Client: The target is glutaredoxin from Dikarya: MLSVAQLRLLSDATRQAIDKAVASAPVVLFMKGTPETPQCGFSRASIQILGIQGVDPNKFAAFNVLEDAELRTGIKEYSDWPTIPQLYVDKEFVGGCDILVSMHQNGELAKMLEEKKVLAPADATEGESEK

The starting minibinder is: SVEKEARKYLKEFEELFEEYVRSGAAKYISIFLFFYMFLKKVYHLSKEIRHRLRLKIFEYLLEEDKQ

A model of the two together, with the target as the first chain:
Amino acid sequence: MLSVAQLRLLSDATRQAIDKAVASAPVVLFMKGTPETPQCGFSRASIQILGIQGVDPNKFAAFNVLEDAELRTGIKEYSDWPTIPQLYVDKEFVGGCDILVSMHQNGELAKMLEEKKVLAPADATEGESEK
Amino acid sequence: SVEKEARKYLKEFEELFEEYVRSGAAKYISIFLFFYMFLKKVYHLSKEIRHRLRLKIFEYLLEEDKQ
Repeated sequence: MLSVAQLRLLSDATRQAIDKAVASAPVVLFMKGTPETPQCGFSRASIQILGIQGVDPNKFAAFNVLEDAELRTGIKEYSDWPTIPQLYVDKEFVGGCDILVSMHQNGELAKMLEEKKVLAPADATEGESEK
Repeated sequence: SVEKEARKYLKEFEELFEEYVRSGAAKYISIFLFFYMFLKKVYHLSKEIRHRLRLKIFEYLLEEDKQ
């Protein structure tokens, strides 16, 4: 009973808007609320993880799905992922909150963000153990 | 130790974050800028200590959300 029509609920206009949004910055988060005022715990956790990792604010964009019901529904079809938030890096879907937490815990997120060169500049004096 | 150093900087983070929230500074300083300013204090630490600290900061922030 699952049909191609269910996979094509996303309008062309909505798809194009999402394409533009994911291309607007190297790191893009679709979330409930804003980075300043997250409106669900999963969105808050995701913003916190990105901040803890040191993502450069000049390379980051957030889109509040609560402002646009078509965006909220459309982003789930776009990524084939059922929940908000959703992280994109270099236009590729990375995951939602649970995936971000797992990658934070095991160090994979830090590695990916460093490889993508989206971290804010560090001091010239590379960190060493202080004893 | 790695754990001791991470706890030291976690305490500093906790104090700065509490002030950031209570003062209403979020109206003027984005959360990303706040983290950037804090992370500059710890870039000189080993990767192991920094990783441990990141885990502790996230756990701390999750507990704050429960209150």

Consultant: Every structure and binding effect here is a computational prediction, with no experimental measurement behind it.

Client: The first design is L45K+F58I. The binder's loop residue L45 grazes target E128, while F58, in helix 3, rests against target A45, I49, I52, V101 and H104. Does binding improve over the start?

Consultant: No, predicted binding declines sharply, so the start remains the baseline. No reliable bound arrangement emerges. Isoleucine may underfill the ring's largely hydrophobic site, but either mutation could be responsible.

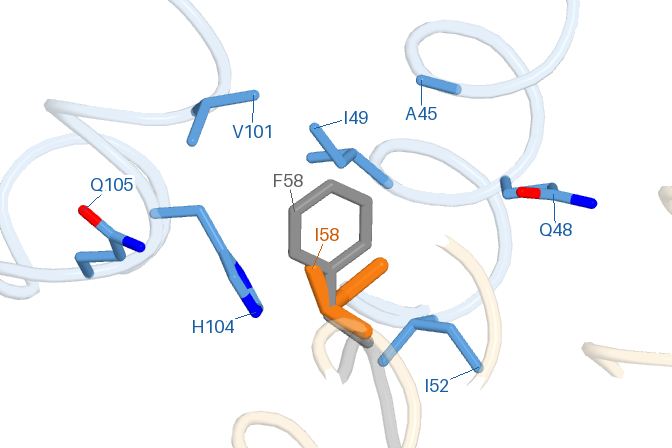
F58I beside target A45, I49, I52, V101 and H104, with the old side chain gray, the new one orange and target residues blue. Dashes in these pictures mark polar contacts in a single prediction; the text follows the consensus of the predictions, so the two can differ.

Client: In binder helix 2, F35 lies against target G51 and I52. Does F35N strengthen or weaken the complex?

Consultant: It strengthens the modelled complex and becomes the baseline. Asparagine keeps those contacts and hydrogen-bonds to the backbone of target Q48. Binder S30 also gains contact with target P35 and E36, and binder I31 with Q48. A compact polar group probably suits this accessible backbone better than a ring.

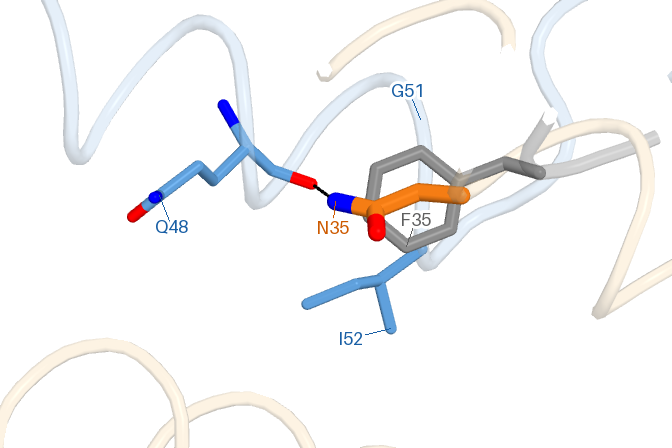
F35N beside target Q48, G51 and I52.

Client: The binder's loop residue Y43 touches target A122. Would Y43R tighten the grip?

Consultant: Yes, predicted binding strengthens, and R43 is carried forward. Arginine only brushes target P121 and E128, and binder K40 loses its salt bridge to target D123, so the contacts don't explain the gain.

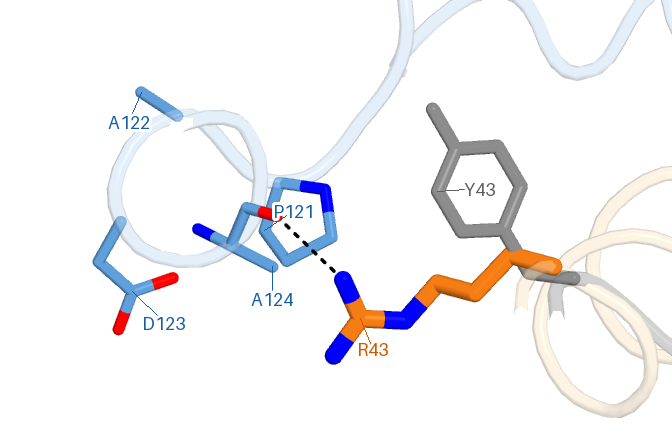
Y43R near target P121, A122, D123 and A124.

Client: In binder helix 2, F32 nestles among target I47, L50, G51, V55, P57 and F60, while the binder's loop residue H44 has no lasting target contact. Does F32M+H44E improve on the baseline?

Consultant: No, computed binding falls steeply. Methionine keeps most of the site but loses G51 and P57. Binder R54 gains a hydrogen bond to target I52's backbone, and binder D65 leaves target R44. The site may need a broad ring, though the added negative charge could also matter.

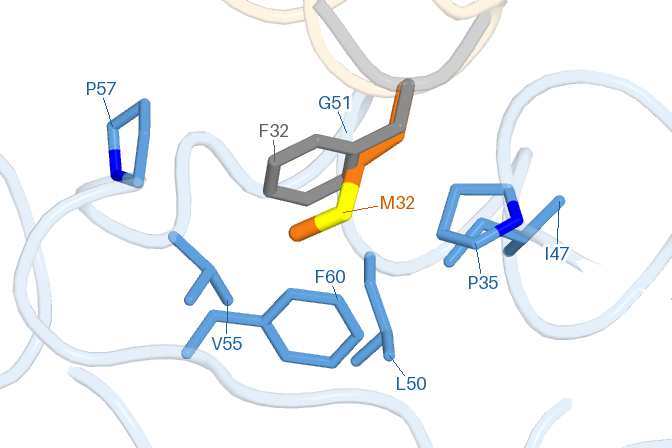
F32M among target I47, L50, G51, V55, P57 and F60.

Client: I57, in binder helix 3, leans on target I52. Is the complex stronger or weaker with I57Q?

Consultant: Much weaker, by prediction. Glutamine still touches I52, and binder L39 and D65 gain contacts, but binder N35 and Y36 lose their hydrogen bonds to the target backbone, and I31 leaves target Q48. A polar amide against hydrophobic I52 may unsettle the neighbouring helix.

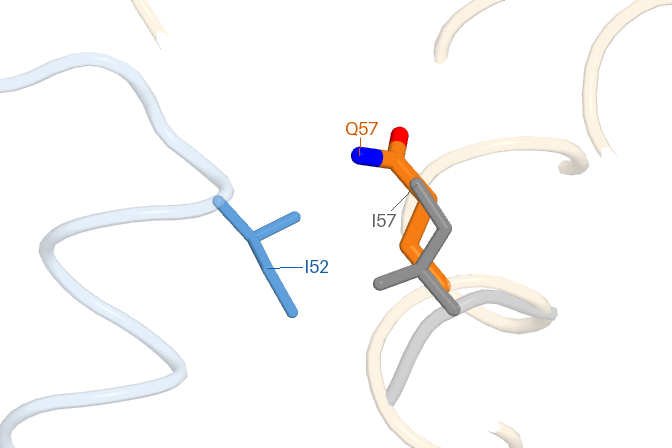
I57Q beside target I52.

Client: R54, in binder helix 3, contacts target I52 and Q53, and its backbone hydrogen-bonds to target H104. Would R54K strengthen the hold?

Consultant: No, expected binding stays roughly where it was, and the baseline keeps R54. Lysine makes the same contacts, plausibly because it is also long and flexible, and the backbone bond needs no particular side chain.

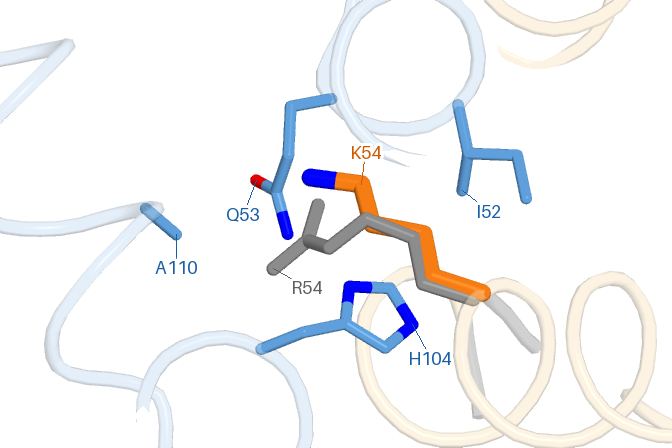
R54K beside target I52, Q53 and H104.

Client: The binder's loop residue S30 sits against target P35 and E36. Does S30A bind better than the baseline?

Consultant: No, it is predicted to bind far worse, with no dependable placement on the target. Alanine lacks only the hydroxyl, which might help organise the start of helix 2, although the contacts don't establish that.

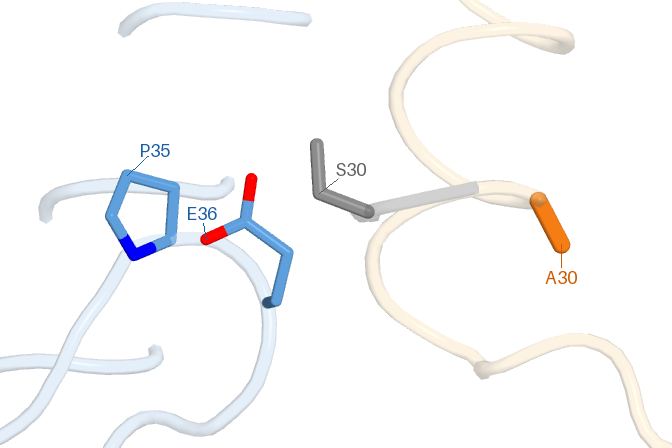
S30A laid onto the earlier design's pose, beside target P35 and E36.

Client: F32H+R43A changes the binder's ring among target I47, L50 and F60, and its arginine skimming target P121 and E128. Does that strengthen or weaken the complex?

Consultant: It greatly weakens predicted binding and leaves the pose uncertain. Histidine is probably too polar for that hydrophobic site, but its effect can't be separated from losing R43.

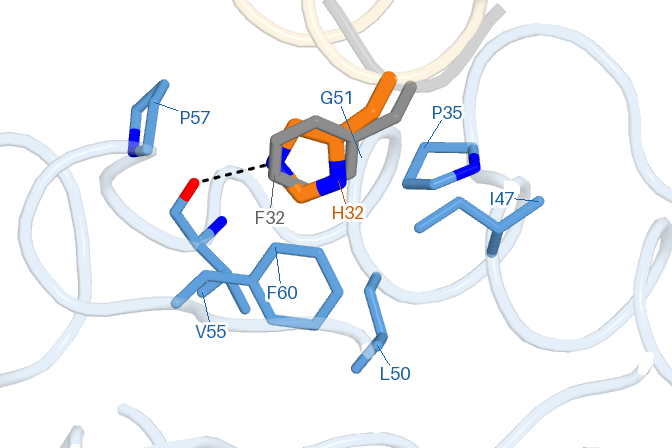
F32H among target I47, L50, V55, P57 and F60.

Client: Binder N35 bonds to target Q48's backbone and touches G51 and I52. Would N35I give a firmer grip?

Consultant: No, the computed grip is much weaker, with no convincing docked structure. Isoleucine's side chain cannot make that hydrogen bond, and its branched shape may crowd the target helix.

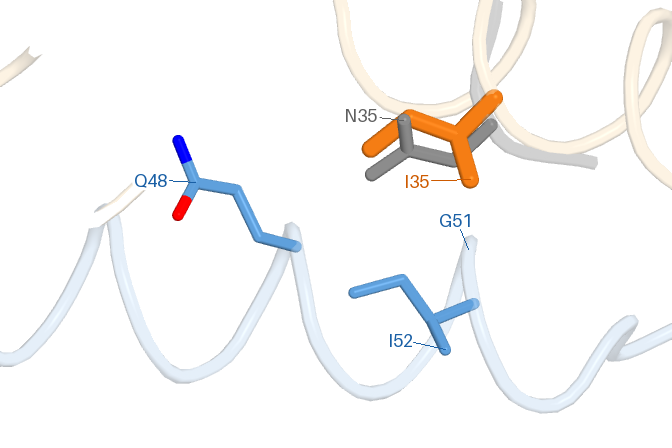
N35I beside target Q48, G51 and I52.

Client: R54Q removes the binder's charge next to target I52, Q53 and H104. Does binding improve?

Consultant: No, predicted binding is on a par, so R54 stays. Glutamine loses Q53 but keeps the I52 contact and the bond to H104, adding a hydrogen bond to I52's backbone. Positive charge seems dispensable here.

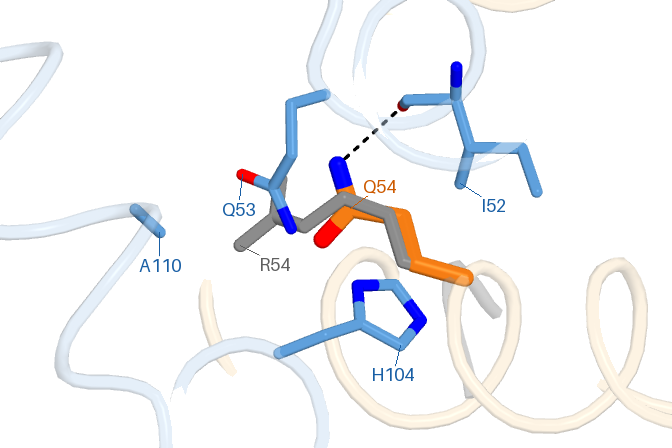
R54Q beside target I52, Q53 and H104.

Client: N35Y replaces the binder's amide that bonds to target Q48's backbone. Is the complex strengthened or weakened?

Consultant: Greatly weakened, in the model. Tyrosine touches target Q48, G51 and I52 without that bond. The binder shifts, losing its S30 and I31 contacts, though its R54 gains a salt bridge to target D123. A large ring probably keeps helix 2 from seating well.

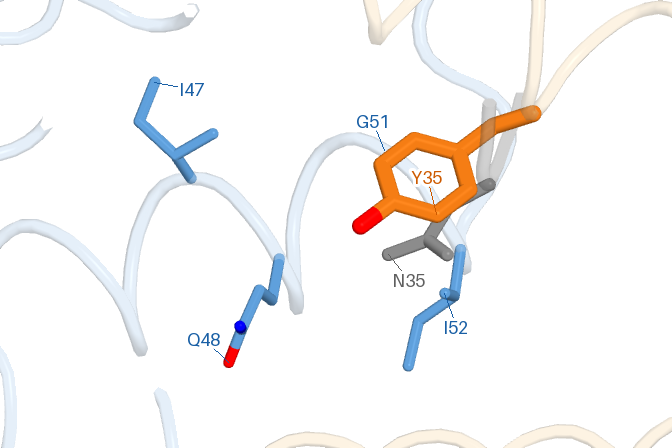
N35Y beside target I47, Q48, G51 and I52.

Client: Would S30K, where the binder's serine meets target P35 and E36, strengthen the grip?

Consultant: No, predicted binding drops heavily, and no trustworthy pose appears, despite the acidic E36 nearby. Since alanine also fares badly, this position seems to need serine's combination of small size and a hydroxyl.

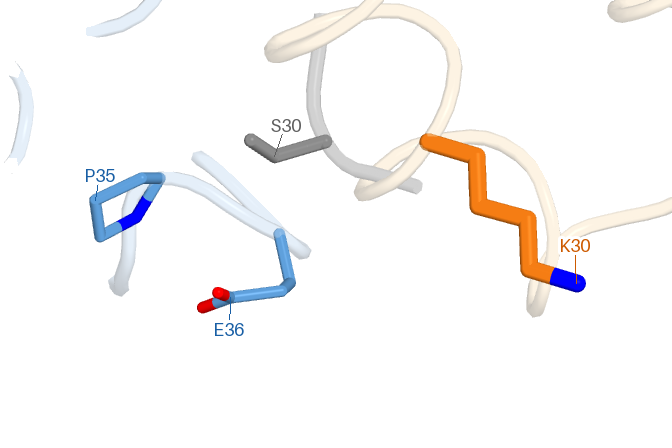
S30K laid onto the earlier design's pose, beside target P35 and E36.

Client: R54Y puts a ring where the binder's arginine meets target I52, Q53 and H104. Is binding better than the baseline's?

Consultant: No, modelled binding is far poorer. The local contacts persist and binder R43 gains a bond to target A120's backbone, but binder Y36 loses its backbone bond to target G51. A rigid ring may fit less easily than flexible arginine, lysine or glutamine.

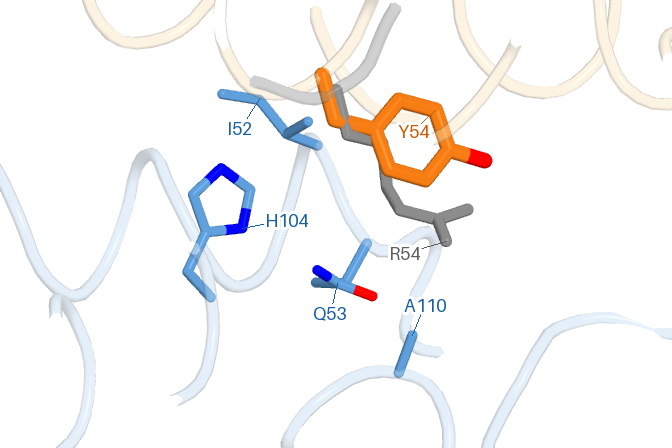
R54Y beside target I52, Q53 and H104.

Client: F32S+N35Y alters both the binder's ring in the target's I47, L50 and F60 site and its amide bonded to target Q48. Stronger or weaker?

Consultant: Predicted to be far weaker, with no clear binding arrangement. N35Y is already damaging alone, so serine's share is unknown, though it would likely leave the hydrophobic site mostly empty.

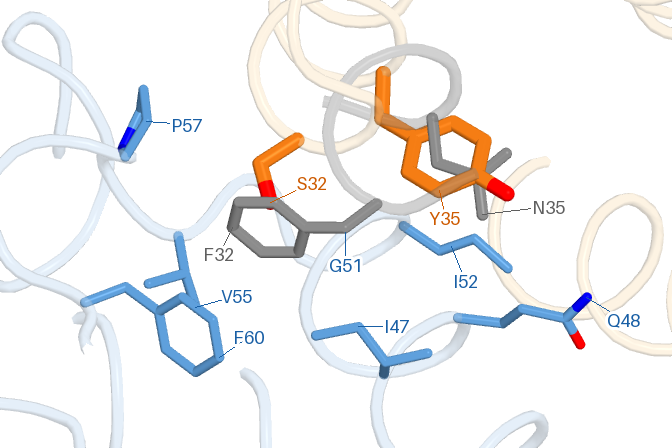
F32S+N35Y among target I47, Q48, G51, I52, V55, P57 and F60.

Client: Y36, in binder helix 2, lies across target G54, V55, P57 and A120, with a backbone-to-backbone hydrogen bond to G51. Would Y36Q tighten the hold?

Consultant: No, the expected hold is much looser, and the binder can't be placed with confidence. Glutamine may offer too little surface to cover this target loop.

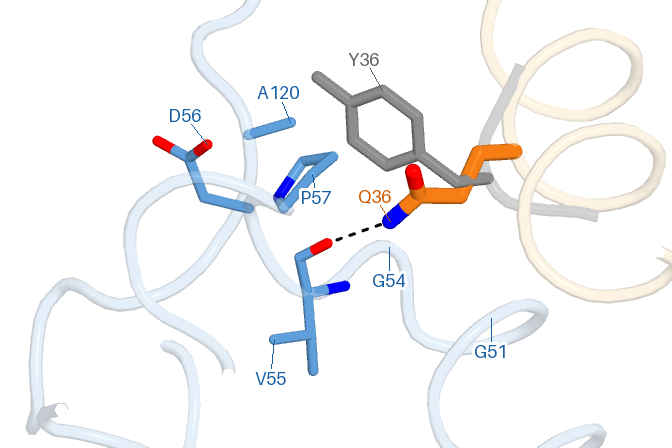
Y36Q beside target G51, G54, V55, P57 and A120.

Client: F17, in binder helix 1, has no consistent target contact, and L39, in helix 2, touches target I52. Does F17Y+L39A improve binding?

Consultant: Yes, predicted binding improves, and both mutations join the baseline. Y17 grazes target R44, and A39 lightly meets target G51, I52 and G54. Binder Y36 reaches target D56, binder H51 bonds to target Q105's backbone and binder D65 to target Q48, while binder R54 leaves target Q53. Alanine may let the helices settle better, but neither mutation can be credited alone.

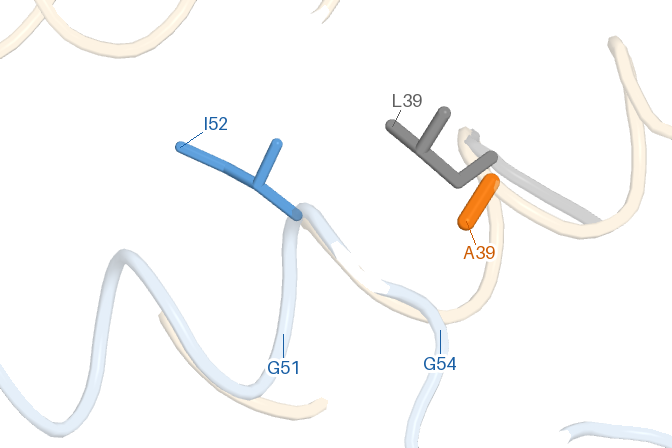
L39A beside target G51, I52 and G54.

Client: Binder Y36 now covers target G54 through P57, plus A120. Does Y36R strengthen or weaken the complex?

Consultant: Neither, by prediction, so Y36 stays. Arginine keeps the backbone bond to target G51 and touches G54 and P57, while binder L33 also reaches P57. Its length and flat end may replace a ring better than glutamine can, though those designs have different baselines.

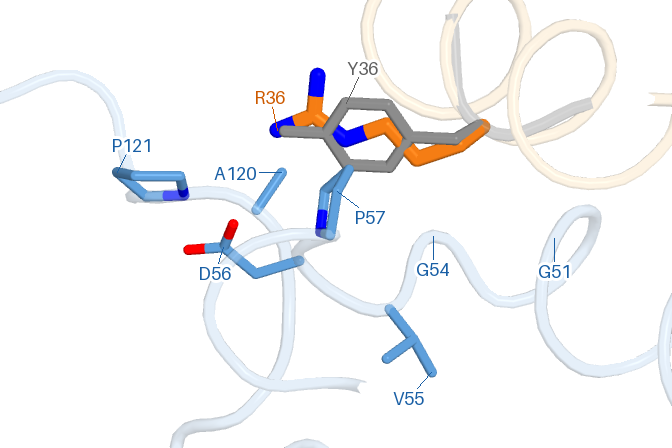
Y36R beside target G51, G54, V55, D56, P57 and A120.

Client: Which design is best overall?

Consultant: F35N+Y43R+F17Y+L39A, which has a confidently modelled interface and is predicted to bind far better than the start: SVEKEARKYLKEFEELYEEYVRSGAAKYISIFLFNYMFAKKVRHLSKEIRHRLRLKIFEYLLEEDKQ

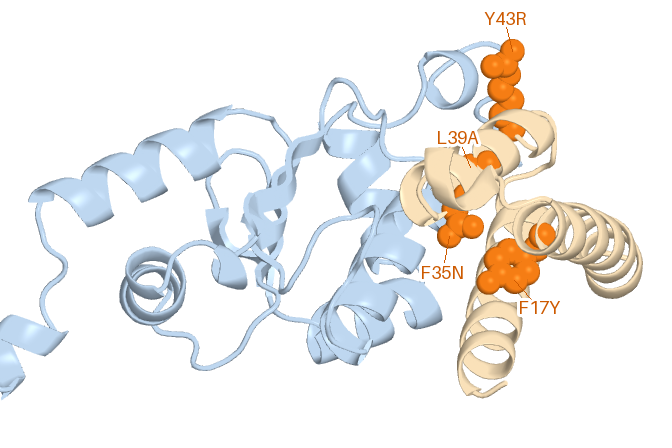
The final complex, with the target pale blue, the binder pale orange and side chains differing from the start as orange spheres.

Client: What does this target want from a binder?

Consultant: The predictions favor hydrophobic packing around the target helix bearing I47 through I52: binder F32 against I47, L50 and F60, binder F58 against I49, I52 and V101, and binder I57 against I52. The case for both phenylalanines rests on their contacts and on paired mutations.

Around that core, they favor a binder with serine at 30, asparagine at 35 to bond to the target backbone, tyrosine or arginine at 36, and a flexible side chain at 54. They also prefer arginine to tyrosine at 43, and Y17 together with A39. They argue against alanine or lysine at 30, bulky hydrophobic or aromatic residues at 35, glutamine at 36 or 57, and tyrosine at 54.